The surface this nanobody covers, on a DUF1844 domain-containing protein from Desulfurella, is mostly helical: a hydrophobic strip with acidic side chains at one end and a loop at the other. Every structure here is a prediction, and every binding outcome is inferred from those structures, with nothing measured.

Target: MTFEEFILSVAGGAYVQLGIVEDPFDNTKKIDLDMAKASIELLEMLKEKTKNNLTKDEQDLIDSIIYDLNEKYNEKQNKQVRQ

Starting nanobody: QVQLVESGGGPVEAGGSLRLSCAASGRTDDILGMAWFRQAPGKEREFLSVLLEIIGYISIADSVKGRFTMSRDPAKITVYLQMNGLKPEDTAVYYCAASDSAFWGLYKSESYYADWGQGTQVTVSS

Numbering runs sequentially along each chain, not by an antibody scheme. The binder's CDR2 and CDR3 make most of the contacts, with W104 lying across the target's L8, A11, G12 and Y15.

The first step combines G105L and K108R in CDR3. G105 grazes the target's E5, L8 and S9, and K108 just reaches E5. The model suggests that the pair leaves affinity far lower than before. L105 packs against E5 and R108 forms a salt bridge with it. I suspect the leucine, whose bulk may sit badly so close to an acidic stretch of helix.

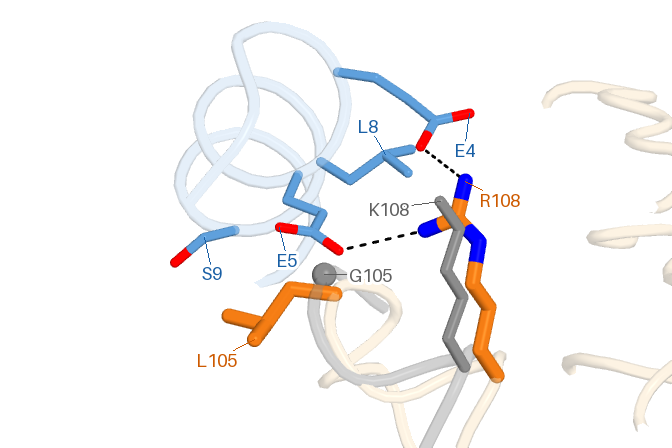
G105L and K108R beside the target's E4, E5, L8 and S9, with old side chains gray, new ones orange and target residues blue. Here and below, any dashes link polar atoms that lie close in one sampled model; the text goes by what most predictions agree on, which may be fewer bonds.

Next come L32I in CDR1 and Y57V in CDR2. L32 rests on the target's V21, while Y57 hydrogen-bonds to E4 and packs against E4, L8 and L61. This variant is predicted to bind much less tightly than the running best, still the starting design. Both new residues only skim the target, and W104 loses A11. Valine has neither tyrosine's reach nor its hydroxyl, which probably explains much of the loss.

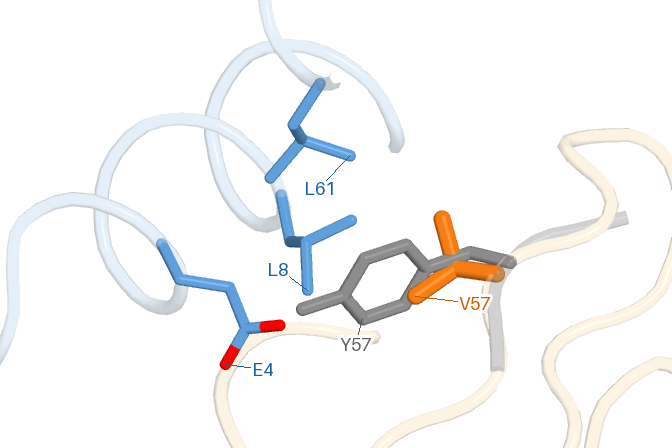
Y57V with the target's E4, L8 and L61.

I54L and G105N alter a residue lying on the target's Y15 and the glycine beside the helix. Our model estimates that binding is essentially unchanged. L54 keeps Y15 and N105 packs against E5 and S9; elsewhere, the binder's I55 gains I65 while Y57 loses L8. Gains and losses may cancel.

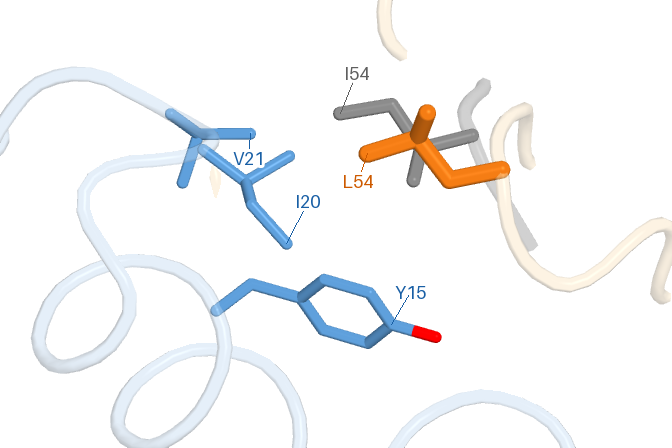
I54L near the target's Y15, I20 and V21.

F103I is then paired with K108R. F103 sits on P24 and F25 in the target's loop, and K108 is at the fringe of E5. Judged against the running best, the predicted hold is neither firmer nor looser. I103 leaves the loop and only brushes S9, but R108 bridges to E4 and E5, and the backbone of G105 hydrogen-bonds to S9. Either the aromatic contact matters little or the polar gains offset it.

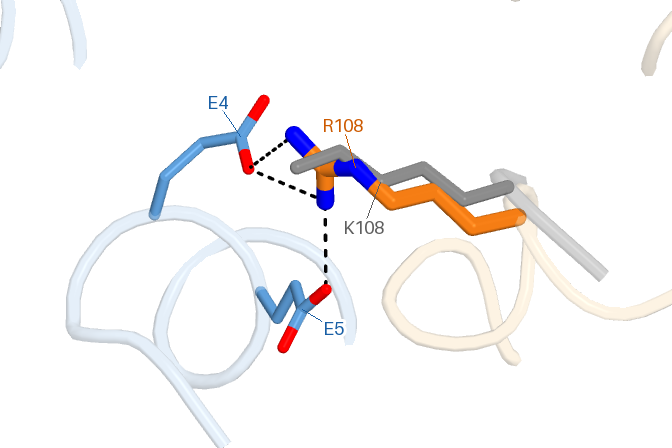
K108R with the target's E4 and E5.

The following step makes L52Q and Y107F. L52 packs on the target's L8, as does Y107, which also lies against E4 and hydrogen-bonds to it. The computed verdict is destabilizing for binding. Q52 finds no stable contact, and F107 packs on E5 and L8 with no hydroxyl to offer E4. Either the lost hydrophobic contact or the lost hydrogen bond could be responsible.

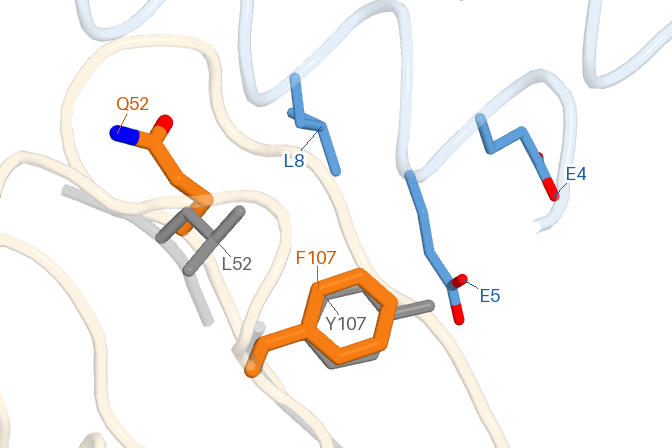
Y107F and L52Q beside the target's E4, E5 and L8.

Y57R and F103M replace the tyrosine on the target's E4, L8 and L61 and the phenylalanine on P24 and F25. With these, the design likely ranks above the running best as a binder, and both are carried forward. R57 forms salt bridges with the target's E4 and D57 while still packing on L61. The binder's S59 gains a hydrogen bond to E4, M103 keeps P24, and W104 loses A11. Arginine plausibly suits this spot, its stem covering a leucine and its charged tip meeting two carboxylates, though the methionine may contribute.

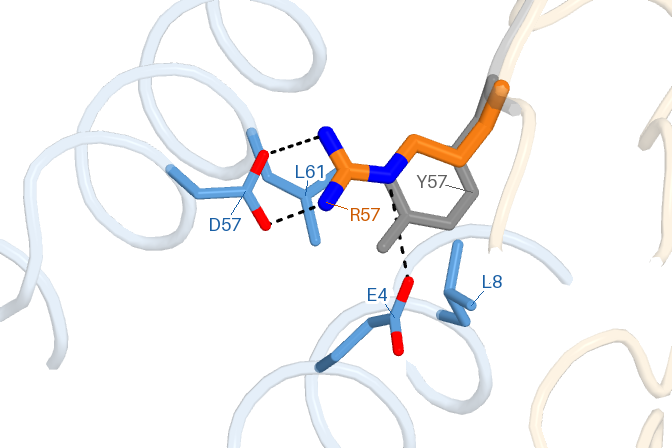
Y57R among the target's E4, L8, D57 and L61.

On that background come I55M and G105T, where I55 lies on the target's Y15 and G105 lightly touches E5, L8 and S9. The model suggests that affinity falls far below its previous level. It cannot place the variant with confidence, so there are no new contacts to interpret. A branched threonine might crowd the helix, or a flexible methionine might seat poorly on the tyrosine.

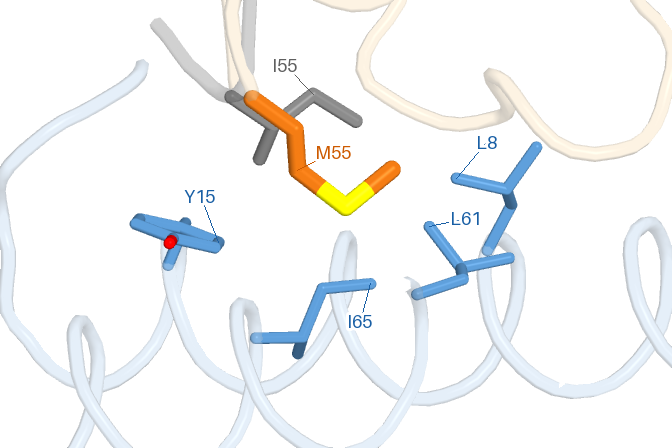
I55M, with the variant laid onto the earlier design's pose, near the target's L8, Y15, L61 and I65.

A102P and L106K both fall in CDR3. A102 packs on the target's G12 and V21, whereas L106 has no regular partner. The variant is expected to bind more tightly than the running best, and takes its place. P102 touches G12, V16, V21 and P24, and W104 regains A11. The proline ring probably fills the corner between helix and loop, and may stiffen CDR3. K106 makes no lasting contact, but its charge could help near an acidic target.

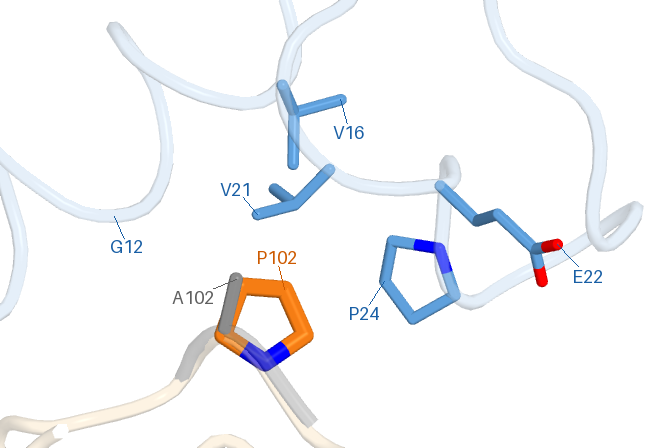
A102P with the target's G12, V16, V21, E22 and P24.

The next step combines D100N with K108R. D100 has no consistent contact, and K108 by now forms a salt bridge with the target's E5. Our model estimates no real change in binding. N100 is equally uninvolved and R108 makes the same bridge, so either basic residue seems to serve.

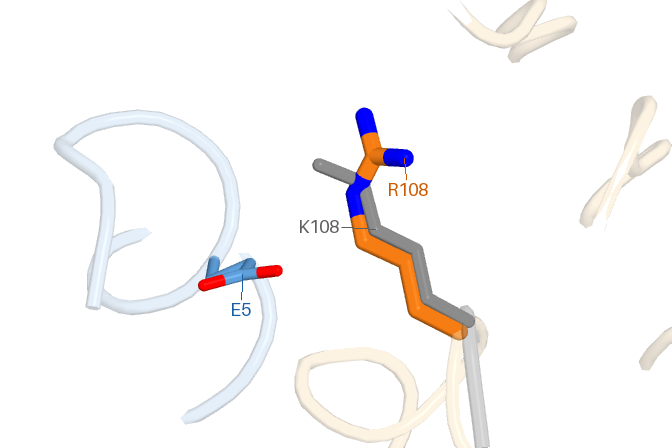
K108R beside the target's E5.

G56D and D100N change two binder positions that have no steady partner on the target. Against the running best, the modelled hold is about equally firm. Neither new residue engages the target, and the net charge stays the same, which fits the result.

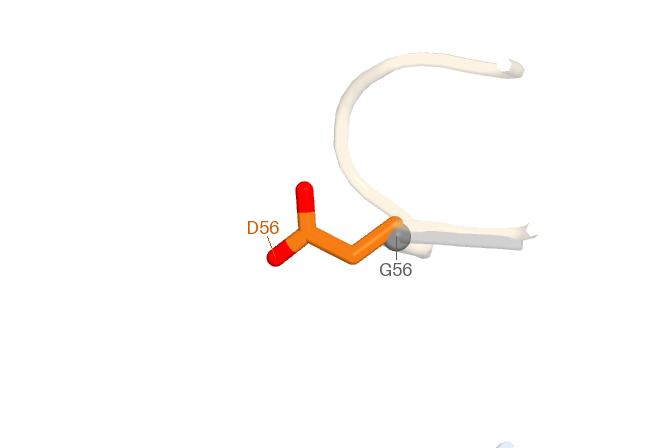
G56D, with no target residue close enough to be drawn.

Then M103D is tried with K108R. M103 no longer has a stable contact in the running best, and K108 is paired with the target's E5. The predicted effect on binding is neutral. D103 grazes S9, R108 preserves the salt bridge, and P102 loses G12. Position 103 appears tolerant even of an acid.

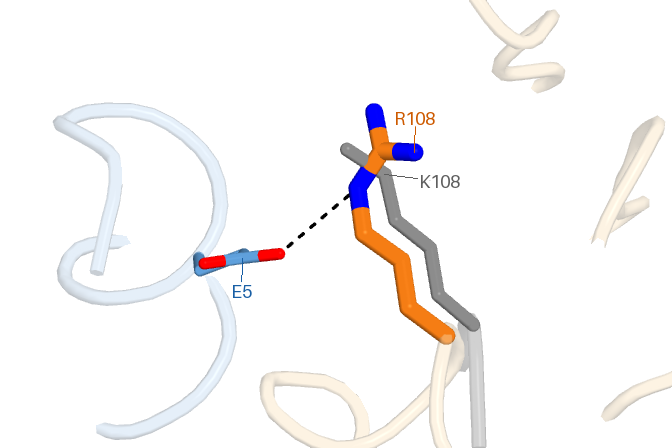
K108R with the target's E5.

E53K and M103D follow, and neither old residue is in regular contact with the target. The resulting design likely ranks above the running best as a binder, so both substitutions are kept. K53 finds no partner, D103 brushes the target's S9, and P102 again loses G12, so contacts do not explain the gain. Since M103D appeared in the preceding neutral pair, I lean toward E53K, whose charge reversal may improve long-range attraction to the acidic target.

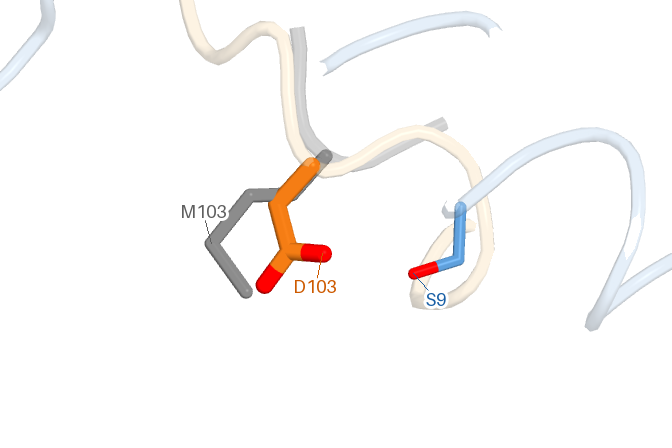
M103D near the target's S9.

R57K and G105A change the arginine that bridges the target's E4 and D57 and covers L61, along with the glycine skimming E5, L8 and S9. The model suggests that this leaves affinity much lower. K57 keeps E4 but loses D57 and L61, and A105 packs on E5. The binder's I55, S59 and W104 also lose Y15, E4 and A11, respectively. Lysine may be unable to span both acids as a guanidinium group does, though the added methyl at 105 could also shift the binder.

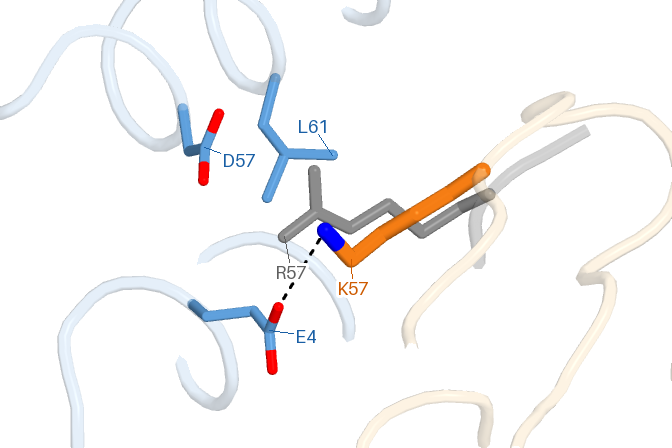
R57K with the target's E4, D57 and L61.

R57S and D103T replace the same arginine, on the target's E4, D57 and L61, and the aspartate near S9. This variant is predicted to bind far less tightly than the running best. Neither new residue holds a contact, and I55, S59 and W104 lose the same partners as before. Those losses recur here with G105 intact, suggesting that R57 helps seat the surrounding interface.

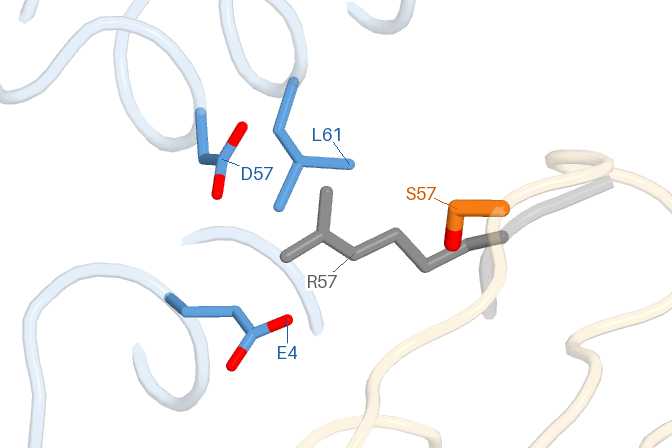
R57S near the target's E4, D57 and L61.

I54L and G105N now return on the current background, where I54 packs on the target's Y15 and V21 and G105 still grazes E5, L8 and S9. Our model estimates that binding is greatly diminished. L54 retains only Y15, N105 packs on E5 and S9, and I55 moves from Y15 to I65. R57 trades its salt bridge with the target's D57 for a hydrogen bond to that residue's backbone, and S59 loses E4. This pair was neutral earlier, so the polar network around R57 may tolerate less movement than the starting interface did.

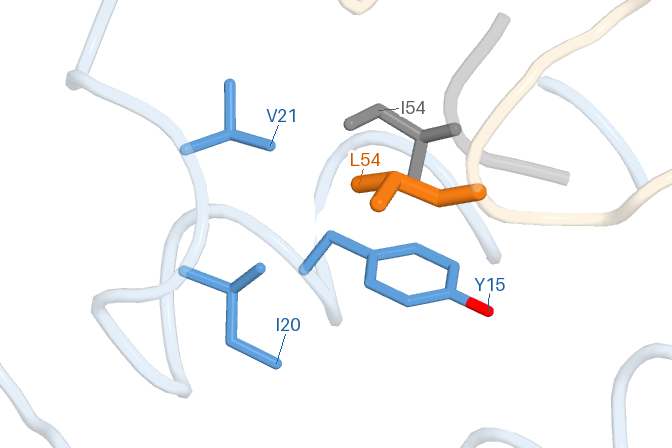
I54L beside the target's Y15, I20 and V21.

In L32V with Y107G, the leucine only lightly touches the target's V21, while the tyrosine packs on E4 and L8 and hydrogen-bonds to E4. Judged against the running best, the predicted hold is looser. V32 packs on V21, but G107 makes no stable contact. P102 swaps V21 for G12, and K108 loses its bridge to E5. Removing the tyrosine is the likelier cause, since it takes away both packing and a hydrogen bond.

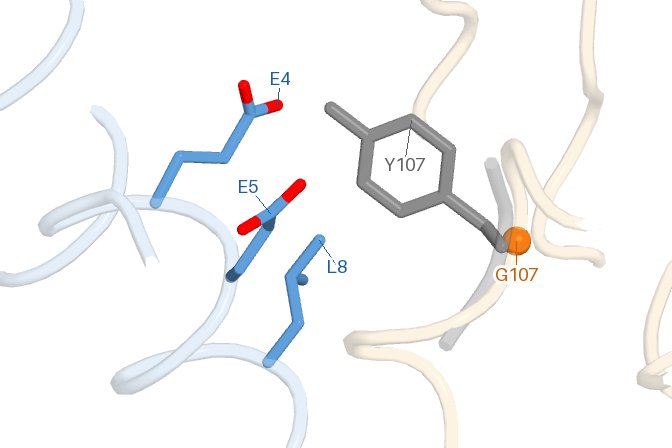
Y107G with the target's E4, E5 and L8.

The best design overall carries E53K, Y57R, A102P, M103D (originally F103) and L106K. It is predicted to bind far better than the start, with a confidently modelled interface.

Final nanobody: QVQLVESGGGPVEAGGSLRLSCAASGRTDDILGMAWFRQAPGKEREFLSVLLKIIGRISIADSVKGRFTMSRDPAKITVYLQMNGLKPEDTAVYYCAASDSPDWGKYKSESYYADWGQGTQVTVSS

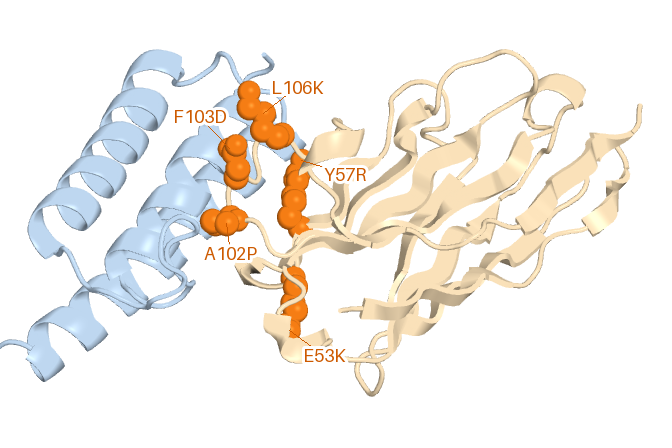
The whole final complex, with the target pale blue, the binder pale orange and the side chains that differ from the start shown as orange spheres.

For this target, the predictions favor a hydrophobic center with basic and hydrogen-bonding residues at the acidic end. In the center, the binder's W104, never substituted, covers the target's L8, A11, G12 and Y15. L52 lies on L8, I54 and I55 lie on Y15, and a compact proline at 102 fits against V16, V21 and P24. At the acidic end, the favored binder has arginine at 57 to span the target's E4 and D57, S59 and Y107 to hydrogen-bond to E4, and lysine or arginine at 108 for E5.

Binder positions 56, 100 and 103 look permissive, and extra positive charge at 53 and 106 may help. The predictions argue against shortening residue 57, removing the tyrosine at 107, or putting a polar residue at 52. Glycine is the safest choice at 105, where all but one of the variants with a side chain fared far worse. Because substitutions always came in pairs, each of these preferences remains an inference.